Client: The target is an ArsR family transcriptional regulator from Staphylococcaceae.

Target sequence: MEIKTCDIESVDADKVSRVKESMDADAVGKVAAIFKALGEVNRTRIVKALSLEESLCVCDIATIIDATIATTSHHLRSLHGQGIIKSRKEGKMVYYSLDDDHIRQIVSMAFLHQEELTDHDE

Starting minibinder: SDDDDDDDDDEKYDKAAAALKKLAKENGLSDDDEYIAQLLMALEEAGIDFEKPPEDVLLAIYKQVVN

The predicted pose of the binder on its target:
């Protein structure tokens, strides 16, 4: 009698092998880092604000998310380090924006999806 | 109990900002929030301890931030 563990019986070995061979491990790691950076409430608030305005300075962002300049600066550095936002210096001011339109679309879709979940009972 | 509080991270940065503002004033430098924000980001990127940055390193980074 051939009794397999859950992972053996739940797995189509040929299908799994094809997916693994097609997996871009480097890209997966970079995408996971994006979701990890977005997995914090203040950073989510920041990227939402930047999806609504072309660019914002640190003081505007801090006011919008109701946080201190210091906390806001830390979150901006984290998002910038992951390539989620970009910066532009004009004199003493630094302006932040979403890195590209794909990040804007990801943020927009996440909020749309969450809205659909709250309307699910209808 | 002490290990469960993520709010300590926010307090850390607030204390650092206050200390940097004080240090900037003591050296005759602006404590404008925009400059302090940029200074905090530069120190964090460099891995420098916010509470104990060497004063000459801080002043050098501050001058780069202003420019």
């Amino acid at each position: 009698m051939e009794i397999k563990t859950c992972d053996i019986e739940s797995v189509d070995a040929d299908k799994v092998s094809r997916v693994k061979e097609s997996m871009d491990a480097d890209a997966v790691g970079k995408v996971a880092a994006i979701f990890k950076a977005l997995g914090e409430v203040n950073r989510t608030r920041i990227v939402k604000a930047l999806s609504l305005e072309e660019s914002l300075c640190v003081c505007d962002i801090a006011t919008i998310i109701d946080a201190t300049i210091a906390t806001t600066s830390h979150h901006l550095r984290s998002l910038h380090g992951q390539g989620i936002i970009k910066s532009r210096k004009e004199g003493k001011m630094v302006y932040y924006s979403l890195d590209d339109d794909h990040i804007r679309q990801i943020v927009s879709m996440a909020f749309l999806h969450q809205e659909e979940l709250t309307d699910h009972d209808e | 109990s002490d290990d469960d509080d993520d709010d300590d991270d926010d307090e850390k940065y607030d204390k650092a900002a206050a200390a940097l503002k004080k240090l900037a004033k003591e050296n005759g430098l602006s404590d404008d929030d925009e400059y302090i924000a940029q200074l905090l980001m530069a120190l964090e990127e460099a891995g420098i301890d916010f509470e104990k940055p060497p004063e000459d390193v801080l002043l050098a980074i501050y001058k780069q931030v202003v420019n």

Consultant: Every structure and binding outcome here is a computed prediction, not a measurement.

Client: How would you describe the impact of mutating the binder's Glu44 to Lys, in helix 2?

Consultant: The starting design has no reliable placement on the target, so Glu44 has no known partner. The predicted impact is negative. This candidate cannot be placed either, and the start remains the working design.

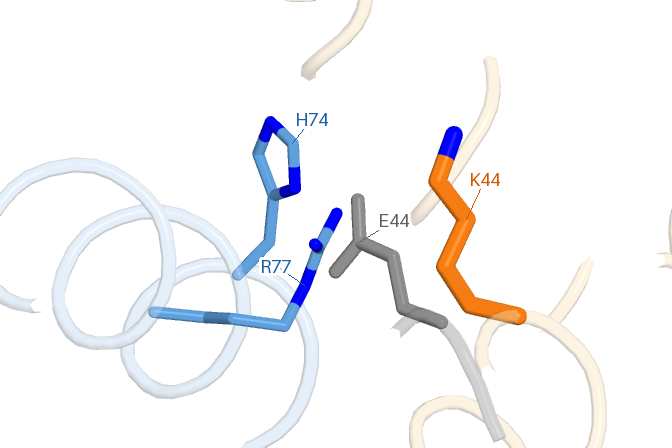
Binder Glu44 to Lys, with the old side chain gray, the new one orange, and target His74 and Arg77 blue. The close-ups each come from a single predicted structure, whose polar contacts are dashed; the text goes by what most predictions agree on, which may be fewer bonds.

Client: Estimate whether Tyr35 to Val with Gln38 to Glu, in helix 2, improves, impairs or maintains binding.

Consultant: It likely impairs predicted binding. Neither version docks convincingly, so contacts cannot say why.

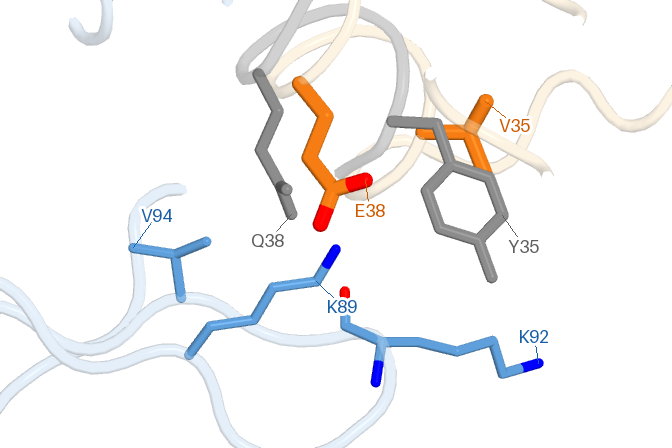
Tyr35 to Val and Gln38 to Glu, with target Lys89, Lys92 and Val94.

Client: Give a verdict on Asp33 to Glu, Glu34 to Asp and Glu45 to Thr, all in helix 2: tighter, looser or the same?

Consultant: Looser, as modelled, with the binder's position still uncertain.

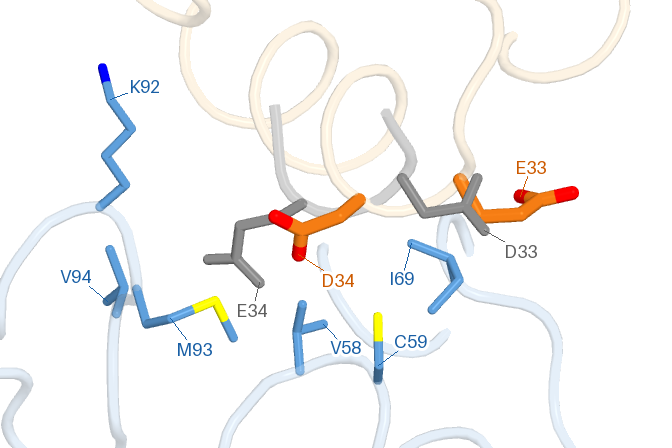
Asp33 to Glu and Glu34 to Asp, with target Ile69, Met93 and Val94.

Client: Will Asp33 to Glu and Ala37 to Leu, plus Val66 to Asp in helix 3, engage the target more strongly?

Consultant: No, less strongly by prediction. There is no dependable interface to interpret.

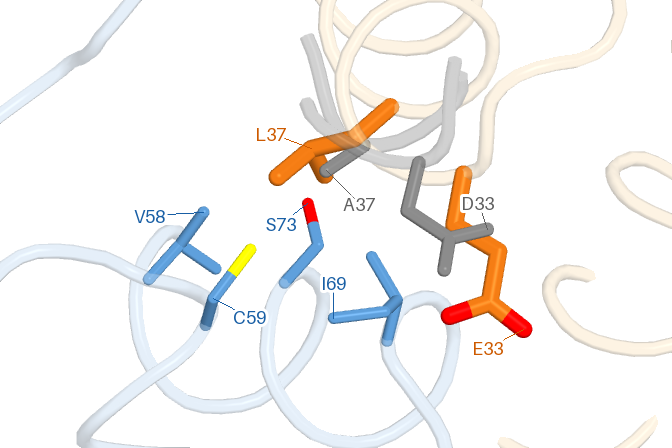
Asp33 to Glu and Ala37 to Leu, with target Val58, Ile69 and Ser73.

Client: Does the candidate with Glu34 to Asp, Glu44 to Gln and Glu45 to Gln bind more tightly or more loosely?

Consultant: More loosely, in the prediction. Helix 2 loses two negative charges, but without a settled complex the cause is unknown.

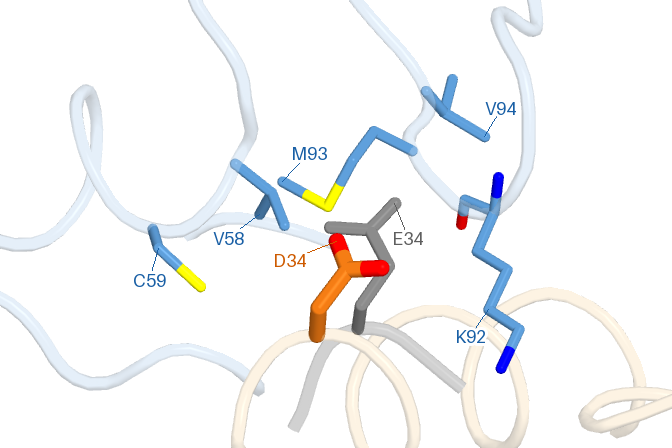
Glu34 to Asp, with target Lys92, Met93 and Val94.

Client: What is the impact of Glu44 to Asp alone?

Consultant: Negligible, the prediction suggests. The shorter acid leaves the docking unresolved, and the start is retained.

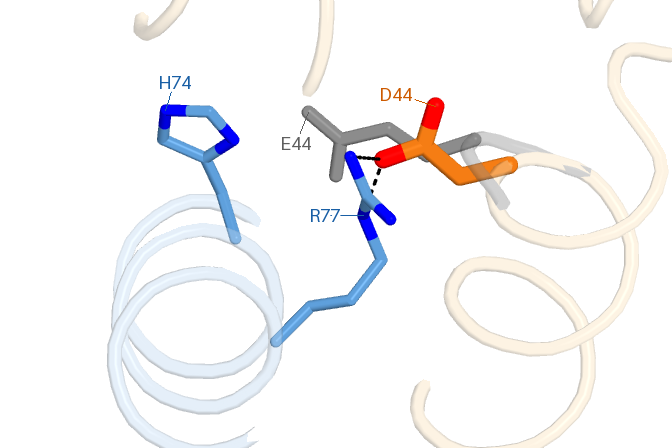
Glu44 to Asp, with target His74 and Arg77.

Client: What is your estimate for Ala37 to Arg with Glu45 to Asp?

Consultant: That helix 2 pair is expected to impair binding, again with no trustworthy contacts to explain it.

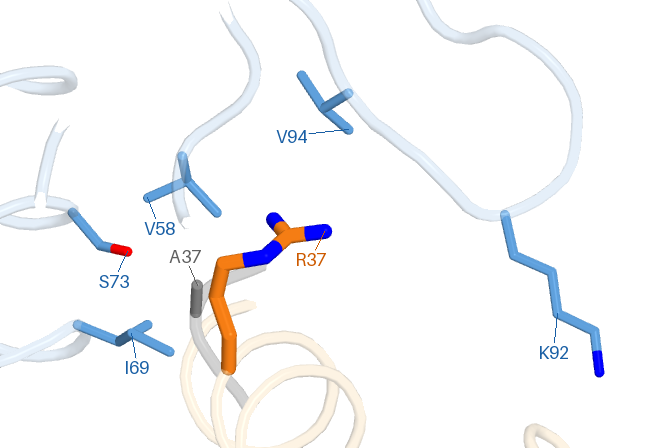
Ala37 to Arg, with target Val58, Ile69 and Ser73.

Client: And your verdict on Asp10 to Ile with Asp14 to Glu, in helix 1?

Consultant: Neither aspartate has an assignable partner. Predicted binding is tighter, and this becomes the working design. The binder now docks in a defined way: Ile10 rests against target Thr71 and His74, while Glu14 hydrogen-bonds to target Thr68 and Thr71 and touches Ala70. A nonpolar side chain and a longer-reaching acid plausibly anchor the helix, though their contributions cannot be separated.

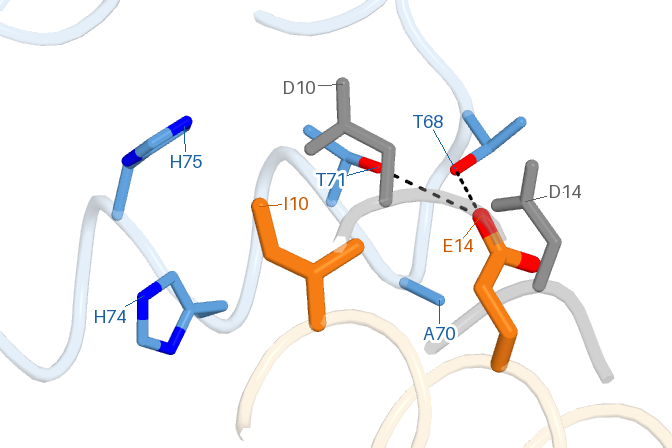
Asp10 to Ile and Asp14 to Glu, with target Thr68, Ala70, Thr71 and His74.

Client: The binder's terminal Asn67 has no lasting target contact. Will Asn67 to Gln strengthen engagement?

Consultant: No, modelled binding is about as strong. The longer amide finds no partner either, so Asn67 stays.

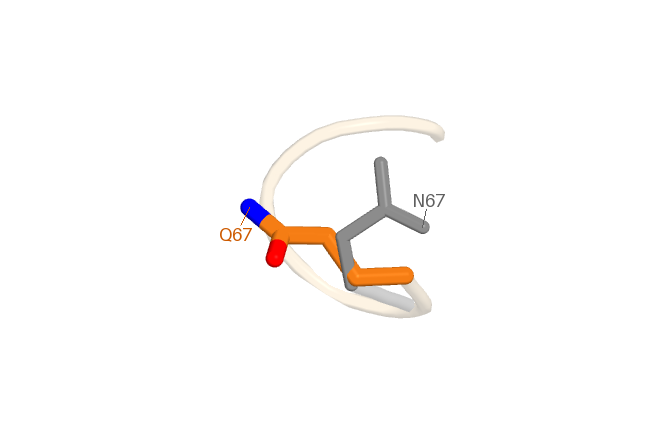
Asn67 to Gln, with no target residue close enough to draw.

Client: Binder Glu34 touches target Met93 and hydrogen-bonds to the Val94 backbone, while the backbone of binder Val65, in helix 3, bonds to target Lys89. Does Glu34 to Asp with Val65 to Glu bind more tightly or more loosely?

Consultant: Far more loosely, by prediction, and the defined docking disappears. Aspartate may be too short to reach the target backbone, or a charge at position 65 may disturb helix 3.

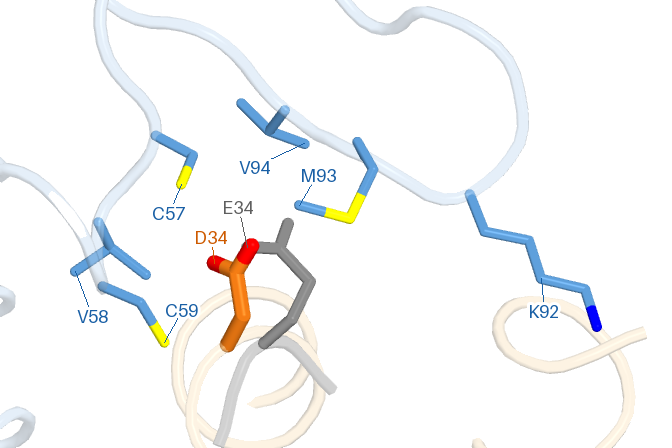
Glu34 to Asp, with target Val58, Met93 and Val94.

Client: What impact do Leu39 to Ala, in helix 2, and Phe50 to Leu, in a loop, have? Neither old residue consistently meets the target.

Consultant: Positive, the prediction suggests, and both join the working design. The smaller residues also stay off the interface, so contacts do not explain the gain.

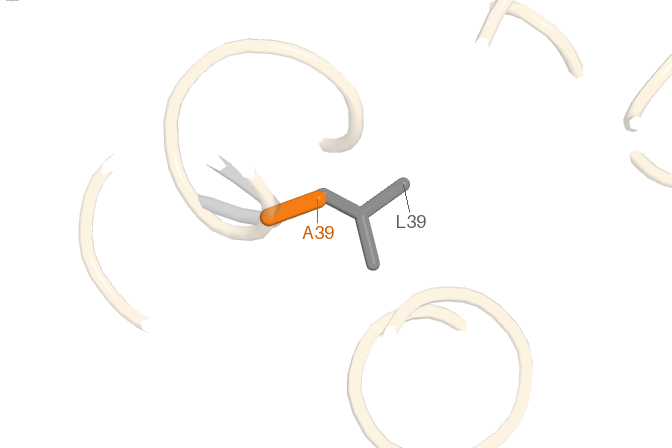
Leu39 to Ala, with no target residue near enough to show.

Client: Estimate the effect of Asp8 to Glu, Asp9 to Met and Asp32 to Ser.

Consultant: In helix 1, Asp8 has no regular partner and Asp9 touches target His74; Asp32, in a loop, forms a salt bridge with target Lys92. Predicted binding improves, and all three carry forward. Met9 still lies against His74, while Glu8 and Ser32 make no persistent contact. Methionine may suit the histidine ring well enough to offset the lost bridge, or reduced negative charge may help.

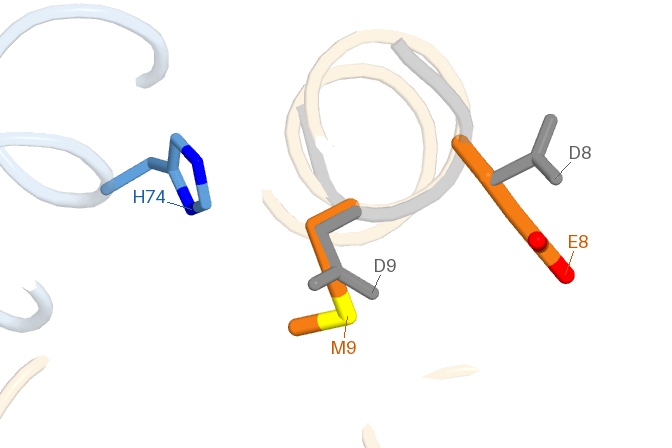
Asp8 to Glu and Asp9 to Met, with target His74.

Client: Binder Glu14 bonds to target Thr68 and touches Ala70, and Leu40 in helix 2 only grazes target Ala70 and Ser73. Your verdict on Glu14 to Arg with Leu40 to Pro?

Consultant: Much looser, as computed, with no reliable docking left. Proline could break helix 2, and arginine could forfeit the Thr68 bond; either might be responsible.

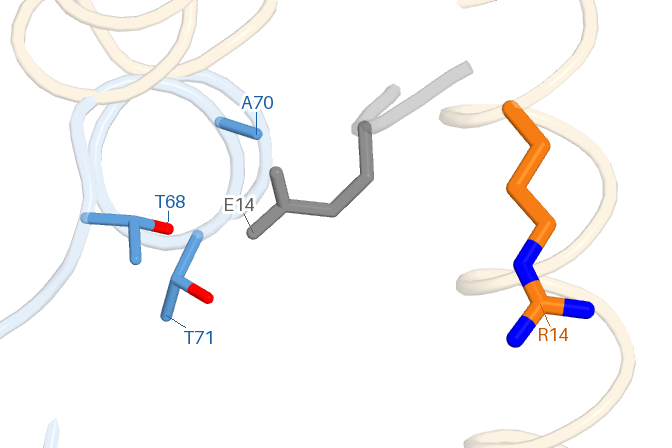
Glu14 to Arg, overlaid on the earlier design's pose, with target Thr68, Ala70 and Thr71.

Client: Binder Asp33 leans on target Ile69, and binder Tyr35 on target Lys92. Will Asp33 to Glu with Tyr35 to Asp engage more strongly?

Consultant: No, less strongly in the model. Glu33 still meets Ile69, but Asp35 loses Lys92, and binder Met41 leaves target Arg77. The lysine's long hydrocarbon stem may favor an aromatic neighbor over a short acid, though that mutation is not isolated.

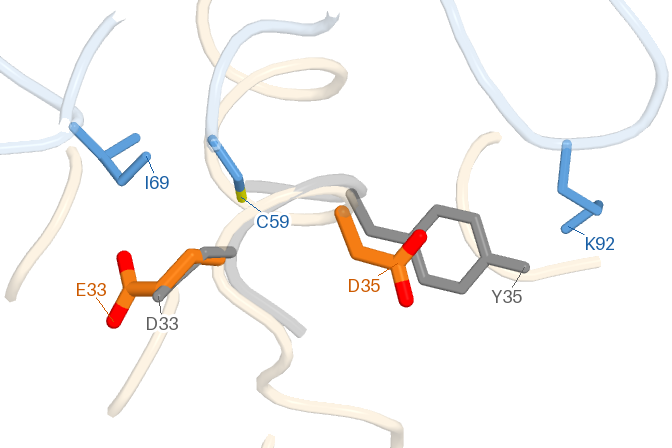
Asp33 to Glu and Tyr35 to Asp, with target Cys59, Ile69 and Lys92.

Client: Ala46, in helix 2, has no stable target partner. How would you describe Ala46 to Lys?

Consultant: Its predicted impact is negligible. Lysine gains no partner either, and the working design is unchanged.

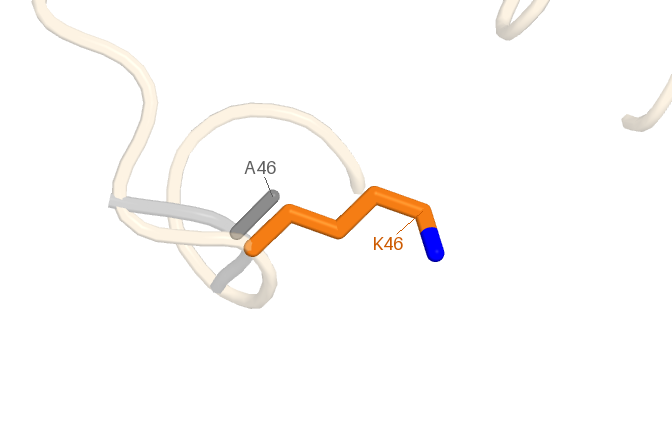
Ala46 to Lys, with no target residue within drawing range.

Client: Binder Glu44 now rests against target Arg77. Does Glu44 to Asp improve, impair or maintain binding in this setting?

Consultant: It is expected to improve binding, and it is kept. Asp44 still touches Arg77 and adds a salt bridge to it, while binder Met41 settles against target Ser73, Leu76 and Tyr96. The shorter acid seems to let helix 2 seat better. It made little difference in the starting design, perhaps because there was no established interface to refine.

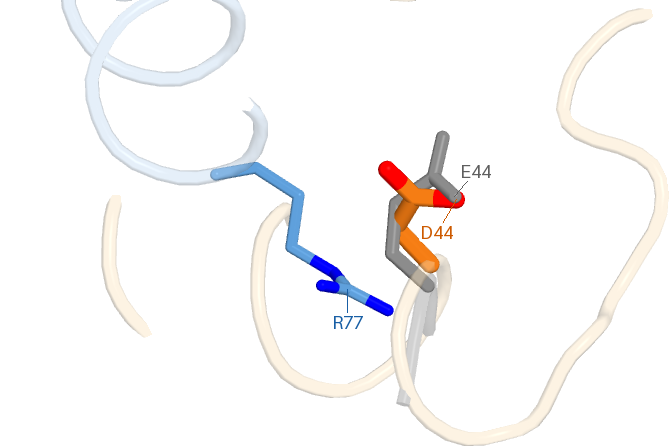
Glu44 to Asp, with target Arg77.

Client: Your verdict on Ser1 to Gly with Glu51 to Asp, both at binder loop positions off the interface?

Consultant: The same, by prediction. Neither replacement holds on to the target, and neither is adopted.

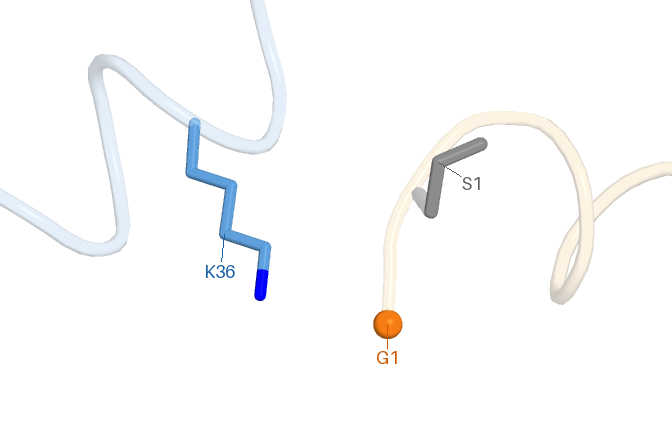
Ser1 to Gly, with the old binder overlaid on the new pose and target Lys36 drawn.

Client: Binder Asp44 pairs with target Arg77, and the backbone of binder Val66 hydrogen-bonds to target Lys92. Will Asp44 to Trp with Val66 to Trp engage more strongly?

Consultant: No, far less strongly, as modelled. Trp44 touches Arg77 but cannot form the salt bridge, Trp66 loses Lys92, and binder Met41 parts from target Ser73, Leu76 and Tyr96. A new hydrogen bond from binder Tyr13 to Arg77 does not compensate. Lost charge and added bulk may both contribute.

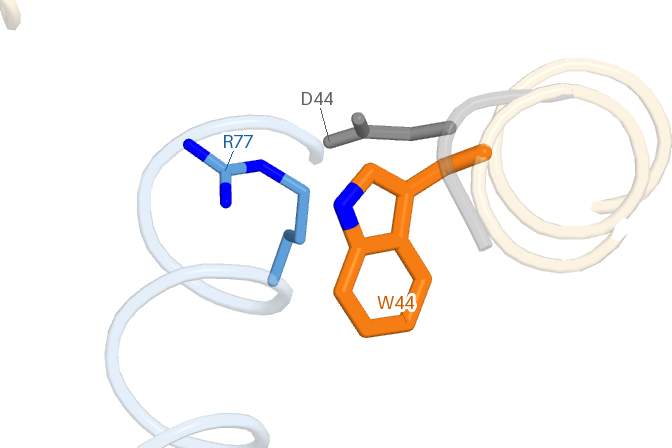
Asp44 to Trp, with target Arg77.

Client: Binder Glu34 still contacts target Met93 and the Val94 backbone. Does Glu34 to Lys bind more tightly or more loosely than the working design?

Consultant: More loosely, by prediction. Lys34 keeps Met93 but loses the hydrogen bond, and binder Met41 slips off target Leu76. The backbone there probably needs a hydrogen-bond acceptor, which lysine's side chain cannot supply.

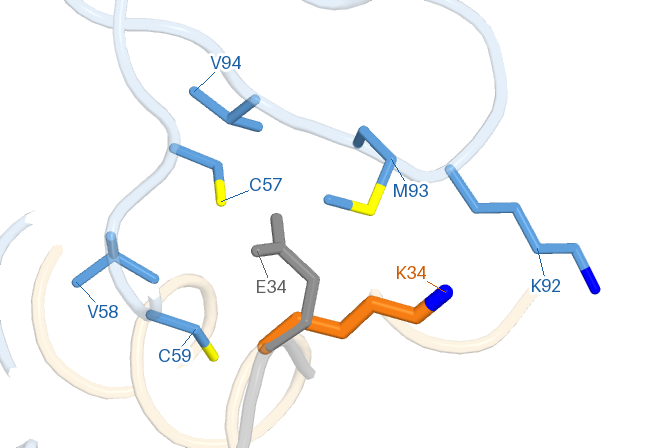
Glu34 to Lys, with target Lys92, Met93 and Val94.

Client: Which design is best overall?

Consultant: The working design carrying Asp8 to Glu, Asp9 to Met, Asp10 to Ile, Asp14 to Glu, Asp32 to Ser, Leu39 to Ala, Glu44 to Asp and Phe50 to Leu. It is predicted to bind far better than the start, with a confidently modelled interface.

Its sequence: SDDDDDDEMIEKYEKAAAALKKLAKENGLSDSDEYIAQALMALDEAGIDLEKPPEDVLLAIYKQVVN

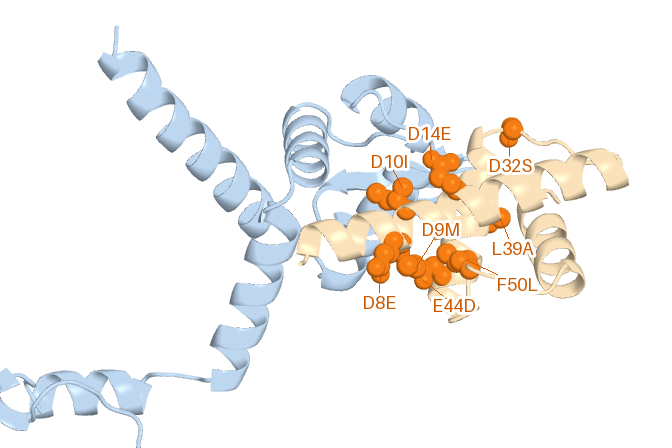
The final complex, with the target pale blue, the binder pale orange and side chains that differ from the start as orange spheres.

Client: What does this target want from a binder?

Consultant: The predictions favor nonpolar packing flanked by well-placed acids. In helix 1, that means Met9, Ile10 and Tyr13 around target His74, with Glu14 accepting a hydrogen bond from target Thr68. Binder Asp2 and Asp6 pair with target Lys36 and Arg43, though no candidate tests them.

In helix 2, they favor a long acid at 34 for the target's Val94 backbone, tyrosine at 35 against its Lys92, and a short acid at 44 for its Arg77. Binder Met41, never mutated, packs against target Ser73, Leu76 and Tyr96. Binder Gln38 and the Val66 backbone add hydrogen bonds at target Lys92.

The predictions argue against lysine at 34 or 44. From combined mutations only, they also caution against shortening Glu34, arginine at 14, proline at 40, acids at 35, 65 or 66, and tryptophan at 44 or 66.